# Side-chain recognition between a minibinder and a bacterial TRX domain protein

The target is a bacterial spermatogenesis-associated protein 20-like TRX domain-containing protein, and the sequence used here may represent a single domain of it.

Target sequence: MTNRLATESSPYLRQHADNPVDWYPWSDEAFRRAREENRPILLSVGYAACHWCHVMAHESFENPRIASLMNERYVSIKVDRQERPDIDEIYQQVSQMMGQGGGWPLTVFLTPQGEPFFGGTYFPRTIAMAAPRSRAC

The binding site combines a helical face, bearing both aliphatic and charged side chains, with neighbouring strands and loops rich in aromatic residues. The binder is an 83-residue minibinder.

Starting binder sequence: MKKFSSYENMHPLQVFVFIDDLTGSDKAAILVEKEFIKAHIEHKQPAKLDYDEDEEIVEIFIVRNGEEYVIAEYDVKDLKKLQ

Predicted starting complex, target first:
């Protein structure tokens, strides 16, 4: 099953048209659906020669379990930074302002109203640990 | 990519994969991911995930005025039962 990227000019976007993720291009339709269905937006920014973008797609977006989650819970938008450097620049700054660093692949999460609440880059497989917390509160 | 590197902030998709790898349960992964997003949006500040390997407990917490507040806590044994 092909998603909406199949008719895009960008070769980067078209190579993801057969992903199990129901990718939208950056479009009014995508943002309208997010608002109407009260779903957060997952914004993924990359480009054709991006090694880690390809690795992330293979590990995450081609995985049926992950794609099923994304299709159920998000409106997922994929952006080619070479086609839309303006969008890339804005969300790289957003990610850095949120303390998540910059680079590609860039993943930014938006509320259904389009407000960013999380930014990040490549998906690592490492386990995160935090300092012990007081149980008394 | 390092096998054991740590990072302070997971995005929600990373939370899903972490819990799925940890428990083998997509239902548990969905549950924790949903609460993680909810914590971010409802508290309007970064939510963080903690995993205590010794106790096998996963926690979602926020930091407010320099203090950590647990939003949700999961025993890994309970998460594994959601298969």
């Amino acid at each position: 099953m092909t998603n909406r990227l199949a008719t895009e000019s960008s070769p980067y976007l078209r190579q993801h048209a057969d992903n199990p993720v129901d990718w939208y291009p950056w479009s009014d339709e995508a943002f309208r659906r997010a608002r109407e269905e009260n779903r957060p937006i997952l914004l993924s920014v990359g480009y054709a020669a991006c090694h880690w973008c390809h690795v992330m797609a293979h590990e995450s977006f081609e995985n049926p379990r992950i794609a099923s989650l994304m299709n159920e819970r998000y409106v997922s938008i994929k952006v080619d930074r070479q086609e839309r450097p303006d969008i890339d620049e804005i969300y790289q700054q957003v990610s850095q302002m949120m303390g998540q660093g910059g680079g590609w692949p860039l993943t930014v999460f938006l509320t259904p109203q389009g407000e960013p609440f999380f930014g990040g880059t490549y998906f690592p497989r490492t386990i995160a640990m935090a300092a012990p917390r007081s149980r008394a509160c | 990519m390092k096998k054991f590197s740590s990072y302070e902030n997971m995005h929600p998709l990373q939370v899903f994969v972490f819990i799925d790898d940890l428990t083998g349960s997509d239902k548990a992964a969905i549950l924790v991911e949903k609460e993680f997003i909810k914590a971010h949006i409802e508290h309007k500040q970064p939510a963080k995930l903690d995993y205590d390997e010794d106790e096998e407990i996963v926690e979602i917490f926020i930091v407010r005025n320099g203090e950590e507040y647990v939003i949700a806590e999961y025993d890994v044994k309970d998460l594994k039962k959601l298969q």

At the start, the binder's first helix lies against target Leu42, Ile66, Leu69 and Met70, and forms salt bridges to target Arg65 and Arg125. Its second helix runs past target Arg73 and Tyr74 to Phe117 and Phe118. All structures and effects on binding are computed, resting on a model's assessment of the interface rather than on measurement. Each design carries one mutation relative to the parent, the best design up to that point.

## p.Phe16Met

With p.Phe16Met in the binder's first helix, predicted binding is much stronger. The phenylalanine rests on target Arg65, Ile66 and Leu69, whereas methionine keeps Leu69 and reaches Arg73 and Tyr74. The binder shifts, bringing its Met10, Pro12 and Leu13 against target Ile127, Phe118 and Phe123, respectively, while its Ile37 leaves target Tyr74. A flexible, unbranched side chain probably lets the helix settle in a way that the rigid ring prevents. This design becomes the parent.

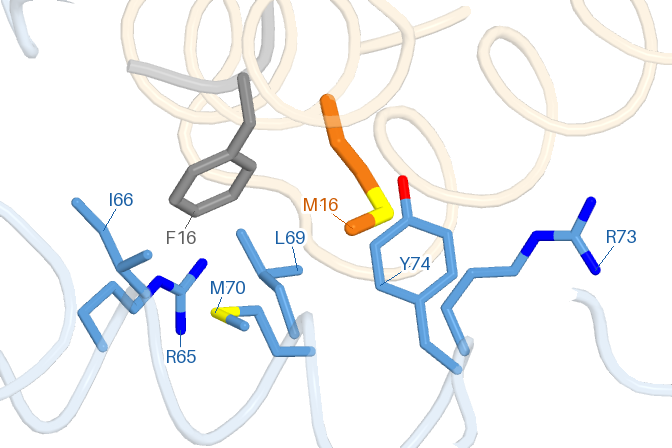
The p.Phe16Met site, with the old side chain in gray, the new one in orange, and target Arg65, Ile66, Leu69, Met70, Arg73 and Tyr74 in blue. Only one of the repeated predictions is pictured each time, with dashes for its possible hydrogen bonds; the text goes by what most predictions agree on, which may be fewer bonds.

## p.Phe4Tyr

Predicted binding is essentially unchanged by p.Phe4Tyr, in the binder's N-terminal loop. Phenylalanine only grazes target Met129 and Pro132, and tyrosine makes similarly slight contact with Arg133. The added hydroxyl seems to have little to engage, and the parent stays.

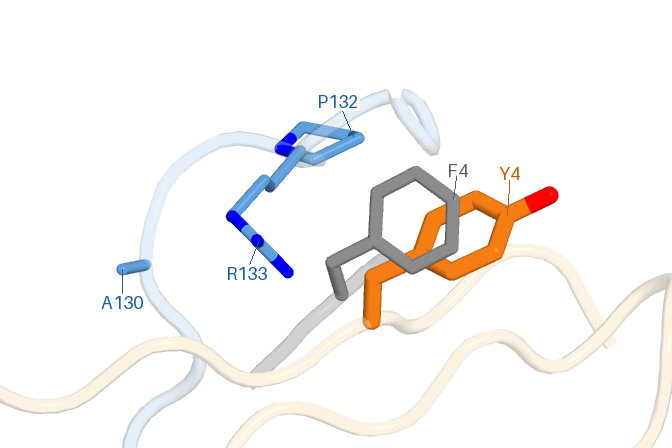
The p.Phe4Tyr mutation near target Ala130, Pro132 and Arg133.

## p.Asp20Phe

The first-helix mutation p.Asp20Phe leaves predicted binding about the same. Aspartate forms a salt bridge with target Arg65 and touches Leu69, while phenylalanine lies against both. As the binder shifts, its Leu13 meets target Phe109 and its Asp26 meets Leu69, but its Glu59 and Glu68 lose salt bridges to target Arg135 and Arg133. New packing may offset the lost charge pairs. The parent keeps Asp20.

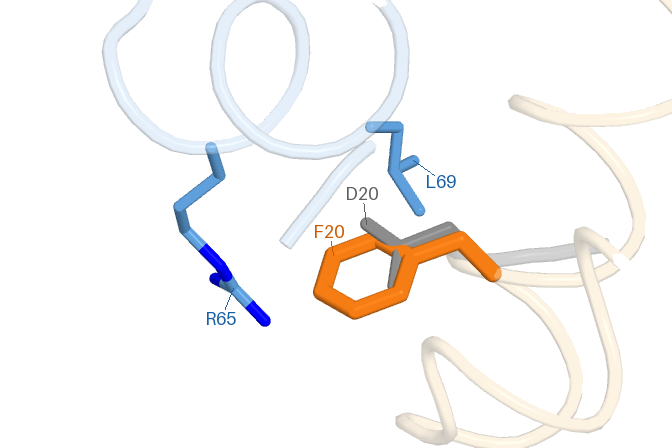
Target Arg65 and Leu69 beside p.Asp20Phe.

## p.Lys34Tyr

In the second helix, p.Lys34Tyr makes no clear difference to predicted binding. Either side chain rests against target Arg73. Binder Leu13 gains target Phe109, while binder His11 and Ile41 lose Phe118 and Phe117, respectively. Any benefit of removing a positive charge near arginine may be cancelled by these losses, and the mutation is not carried forward.

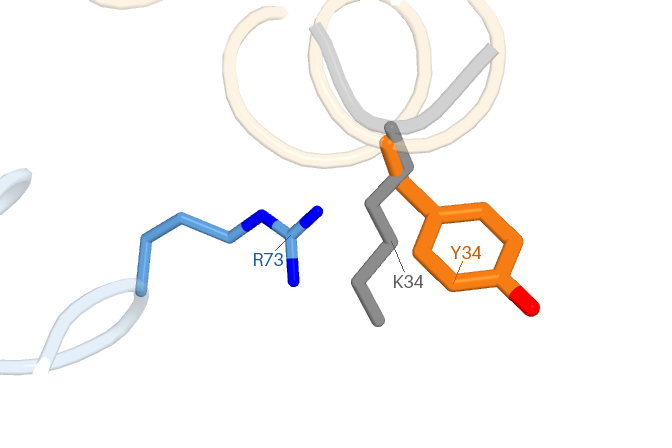
The p.Lys34Tyr mutation with target Arg73.

## p.Val17Leu

Predicted binding holds level with p.Val17Leu, in the first helix. Valine touches target Ile66 and Arg125, and the longer leucine retains only Ile66. Contacts appear elsewhere, between binder Phe4 and target Ala128 and from binder Asp50 and Glu59 to target Arg133. The position appears to tolerate either aliphatic residue, and the parent retains valine.

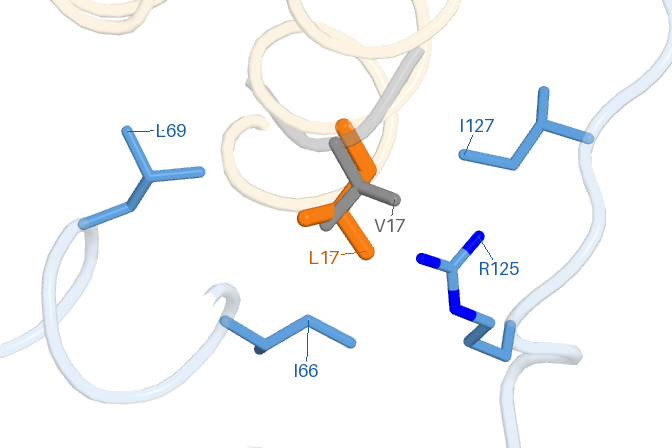
Target Ile66, Leu69, Arg125 and Ile127 around p.Val17Leu.

## p.Gln14Glu

Predicted binding is weaker with p.Gln14Glu, also in the first helix. Glutamine lies against target Phe123 and Ile127. Glutamate keeps only Phe123, and binder Met10 loses Ile127 as well. Since the two side chains are nearly the same shape, the likely cost is placing a strongly hydrated carboxylate beside nonpolar groups. Gln14 stays.

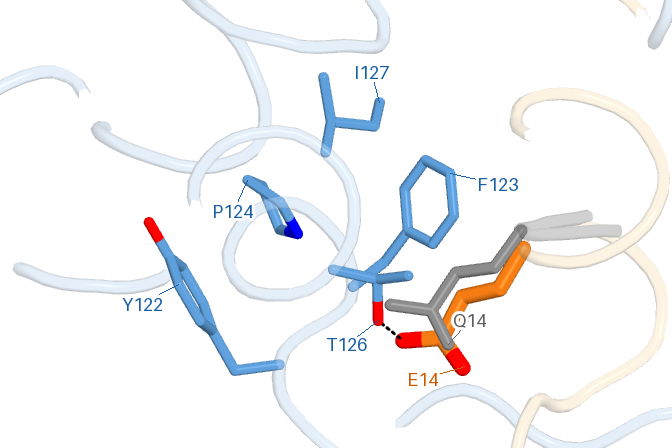
The p.Gln14Glu mutation beside target Tyr122, Phe123, Pro124, Thr126 and Ile127.

## p.His40Asn

The second-helix mutation p.His40Asn improves predicted binding. Histidine contacts target Phe117 and Phe118 and forms a hydrogen bond to the Phe117 backbone, but asparagine touches only Phe118 in this model. Meanwhile, binder Leu13 gains target Phe109 and binder Asp50 gains target Arg133. The local contacts do not explain the result, although a smaller residue may ease the fit elsewhere. This design becomes the parent, carrying Met16 and Asn40.

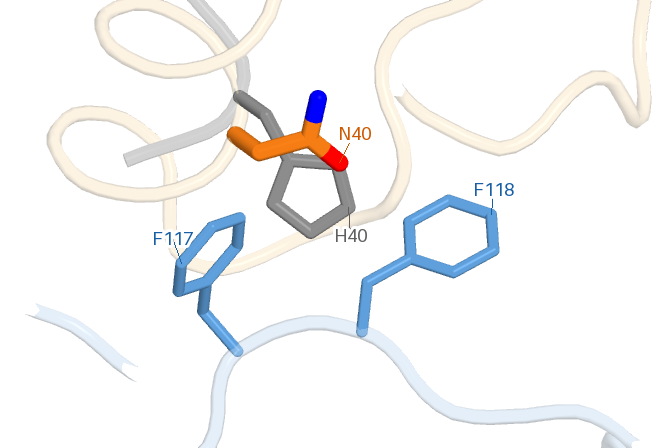
Target Phe117 and Phe118 next to p.His40Asn.

## p.Pro46Trp

With p.Pro46Trp, in the loop after the second helix, predicted binding is reduced. Proline just brushes target Phe118, whereas tryptophan lies against both Phe118 and Gln100. Binder Asp20 adds packing against target Arg65, but binder Leu13 loses target Phe109, and binder Lys34 comes near the like charge of target Arg73. These disturbances, or the loss of proline's backbone restraint, may outweigh the added surface. The parent is retained.

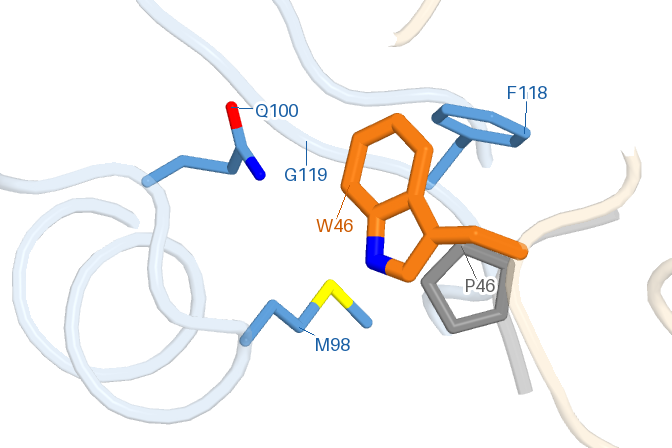
The p.Pro46Trp mutation with target Met98, Gln100, Phe118 and Gly119.

## p.Glu53Leu

The loop mutation p.Glu53Leu weakens predicted binding. Glutamate has no consistent partner on the target. Leucine finds target Met129, while binder Asp50 loses its packing against target Arg133. One possibility is that an acidic residue suits this arginine-rich region even without direct contact. The parent keeps Glu53.

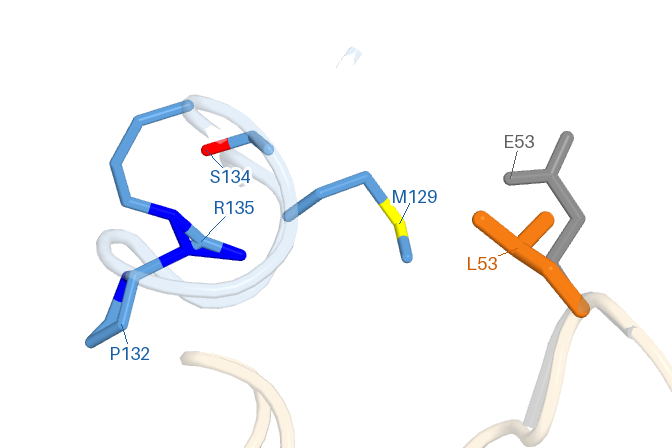
Target Met129, Pro132, Ser134 and Arg135 near p.Glu53Leu.

## p.Tyr51Trp

For p.Tyr51Trp, in the binder's first strand, predicted binding is weaker than the parent's. Tyrosine skims target Pro132, and tryptophan is just as loosely associated with Met129, so the direct contacts explain little. Elsewhere, binder Asp20 and Ile30 gain packing against target Arg65 and Leu69. The cost may lie in binder Lys34 approaching target Arg73 and binder Asp50 losing its packing against Arg133. The mutation is set aside.

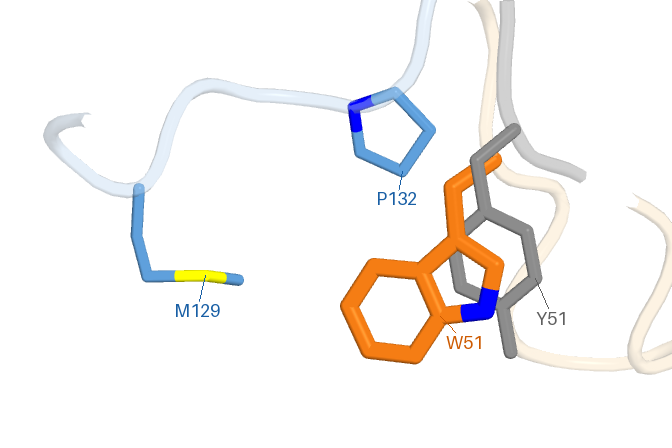
The p.Tyr51Trp mutation with target Met129 and Pro132.

## p.Glu53Phe

Predicted binding is reduced by p.Glu53Phe. Like leucine at this loop position, phenylalanine reaches target Met129 where glutamate has no steady contact, and binder Asp50 again loses its packing against target Arg133. Binder Ile30 gains target Leu69. Together, the two hydrophobic replacements suggest that touching Met129 does not repay the loss of the acid. The parent stands.

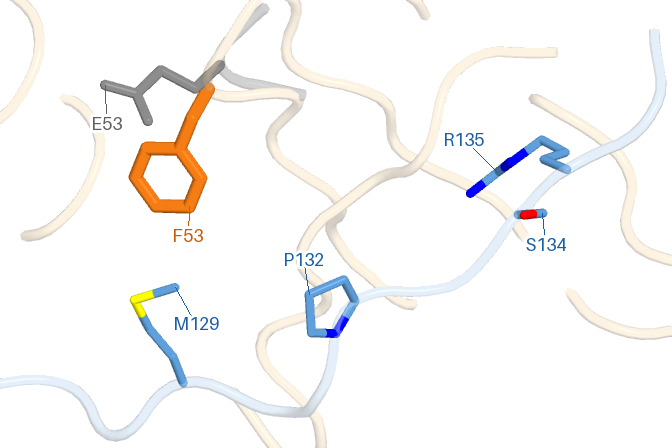
The p.Glu53Phe site alongside target Met129, Pro132, Ser134 and Arg135.

## p.Glu33Lys

With p.Glu33Lys, in the second helix, predicted binding is far weaker. Glutamate lies against target Arg73 and Tyr74, forming a salt bridge with the first and a hydrogen bond with the second. The lysine variant cannot be placed reliably on the target, so its contacts are unknown. Reversing the charge presumably removes these polar interactions and adds repulsion from the arginine. Glu33 stays.

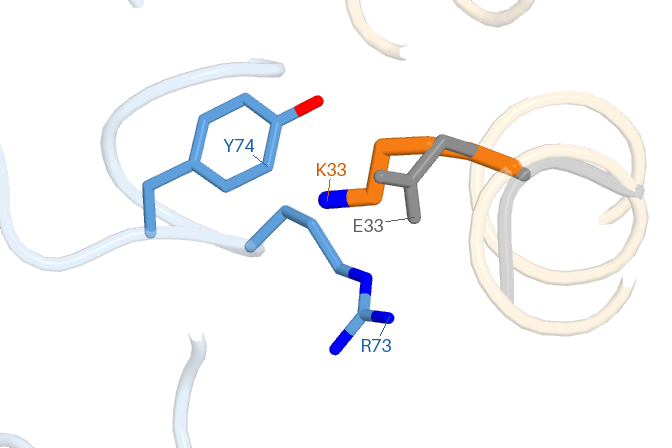
The p.Glu33Lys variant laid onto the parent's pose, with target Arg73 and Tyr74.

## p.His11Asn

Predicted binding is stronger with p.His11Asn, just ahead of the first helix. Histidine touches target Phe109, Phe118 and Phe123, and asparagine keeps Phe109 and Phe118. No new contact accounts for the gain. The smaller residue may fit the aromatic cluster more easily, and asparagine often stabilizes the start of a helix, but both explanations are conjecture. This design becomes the parent, with Asn11, Met16 and Asn40.

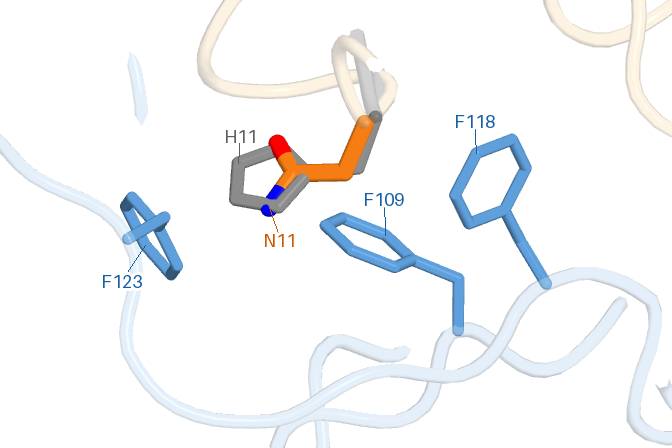
Target Phe109, Phe118 and Phe123 around p.His11Asn.

## p.Glu33Leu

The mutation p.Glu33Leu greatly reduces predicted binding. Leucine still rests against target Arg73 and Tyr74, but it can form neither the salt bridge nor the hydrogen bond. Binder Pro12 gains a backbone hydrogen bond to target Tyr74 and contact with Phe117, while binder Leu13 and Asn40 lose Tyr74 and Phe118, respectively. Packing alone appears unable to replace the carboxylate, and the parent is retained.

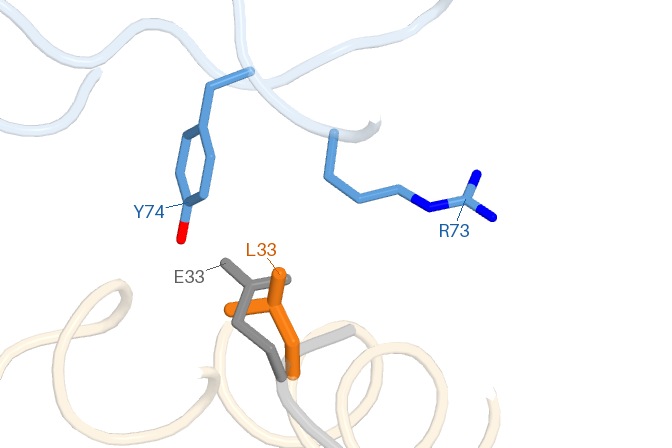
The p.Glu33Leu mutation beside target Arg73 and Tyr74.

## p.Val17Lys

In the first helix, p.Val17Lys gives weaker predicted binding. Lysine keeps valine's contact with target Ile66 but not with Arg125, and the salt bridge from binder Asp21 to Arg125 disappears. Leucine at this position also gives up the Arg125 contact without a net penalty, so the positive charge and the broken neighbouring pair are the likelier causes. Val17 remains.

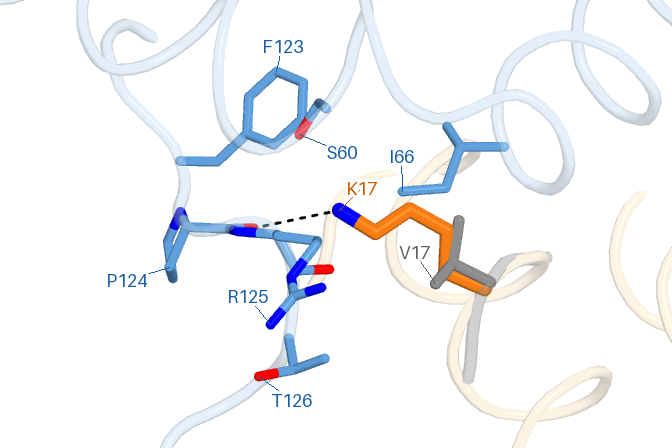
The p.Val17Lys site with target residues including Ile66, Phe123 and Arg125.

## p.Lys3Ser

Predicted binding is about the same with p.Lys3Ser, in the N-terminal loop. Lysine makes glancing contact with target Pro132 and Arg133, as serine does with Ser134. Binder Val17 loses target Arg125 with no evident cost. Position 3 seems peripheral, and the parent stays.

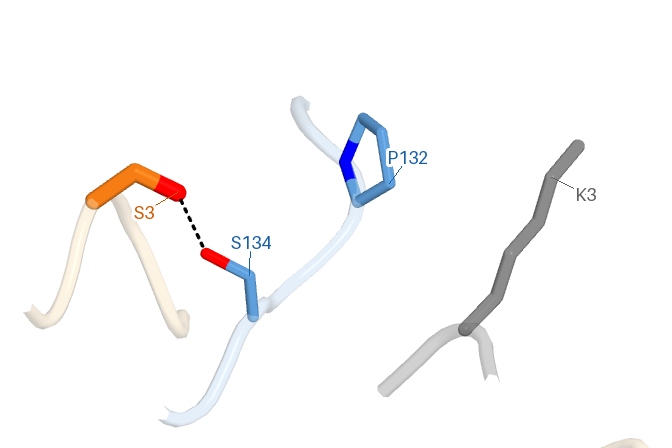
The p.Lys3Ser site with target Pro132 and Ser134, the parent laid onto the variant's pose.

## p.Glu33Arg

Predicted binding is much weaker with p.Glu33Arg. Arginine preserves the packing against target Arg73 and Tyr74 and forms a hydrogen bond to the Arg73 backbone, but glutamate's salt bridge and its bond to Tyr74 are gone. The binder moves, and its Tyr7, Leu13 and Val17 lose target Met129, Tyr74 and Arg125, respectively. Lysine, leucine and arginine all carry a large penalty here, which points to the missing carboxylate as the shared cause. The parent keeps glutamate.

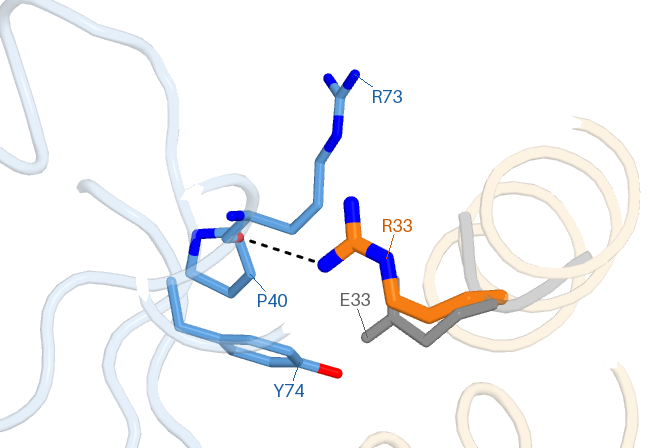
Target Pro40, Arg73 and Tyr74 around p.Glu33Arg.

## p.Ile37Thr

The second-helix mutation p.Ile37Thr sharply reduces predicted binding. Isoleucine sits against target Pro40 and Phe117, whereas the threonine variant yields no dependable bound arrangement. Threonine is also β-branched, but smaller and polar, so the position probably needs nonpolar bulk. Ile37 is kept.

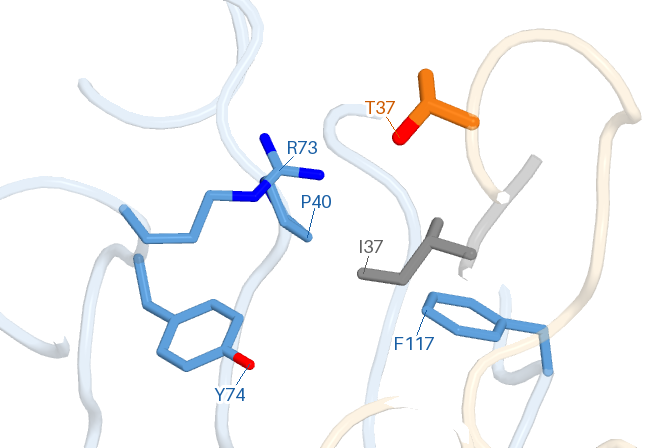
The p.Ile37Thr variant laid onto the parent's pose, with target Pro40, Arg73, Tyr74 and Phe117.

## p.Phe4Asp

With p.Phe4Asp, predicted binding is effectively unchanged. In this parent the loop phenylalanine rests on target Arg135, while aspartate finds no lasting partner despite its complementary charge. Taken with the tyrosine variant, this suggests that position 4 contributes little. The parent stays.

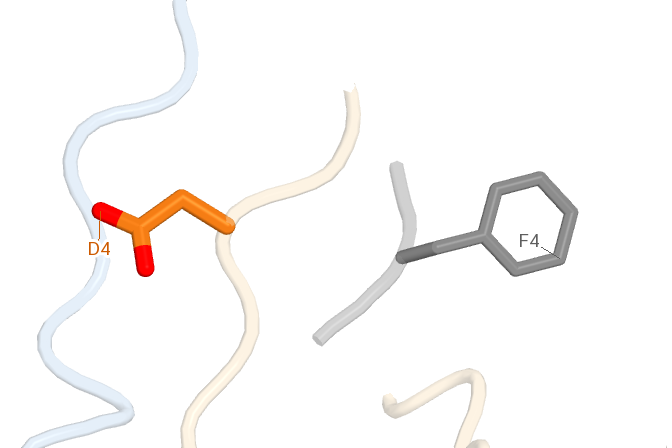
The p.Phe4Asp site, with the parent laid onto the variant's pose and no target residue near enough to draw.

## The highest-ranked design

The best design of the series is p.His11Asn/p.Phe16Met/p.His40Asn. Its modelled interface is confident, and its predicted binding is far stronger than that of the starting binder.

Final binder sequence: MKKFSSYENMNPLQVMVFIDDLTGSDKAAILVEKEFIKANIEHKQPAKLDYDEDEEIVEIFIVRNGEEYVIAEYDVKDLKKLQ

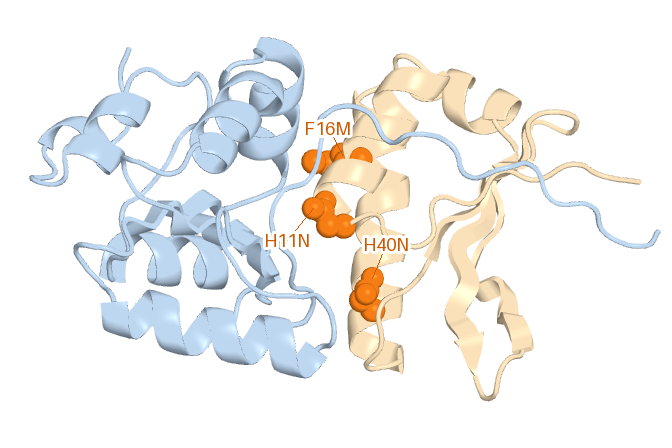
The whole final complex, with the target in pale blue, the binder in pale orange and the side chains that differ from the start as orange spheres.

## What this target wants from a binder

The predictions favor a closely fitted hydrophobic face with a well-placed acid. On the binder's second helix, Glu33 supplies a carboxylate to target Arg73 and Tyr74, and Ile37 supplies nonpolar bulk against target Pro40 and Phe117. On the first helix, flexible Met16 is strongly preferred to phenylalanine beside target Leu69, Arg73 and Tyr74. Binder Leu13, which is never varied, sits among target Leu42, Met70, Tyr74, Phe109 and Phe123.

Around this core, the predictions favor neutral amides next to the target's phenylalanines: asparagine over histidine at binder positions 11 and 40, and glutamine over glutamate at 14. Binder position 17 suits an aliphatic residue, while positions 3, 4, 20 and 34 tolerate the replacements tried.

The changes to avoid, for predicted binding, are removing the acid at binder position 33, placing a small polar residue at 37, and adding a positive charge at 17 near target Arg125. Tryptophan at binder position 46 or 51 and hydrophobic residues at 53 are also disfavored, even where they touch more of the target.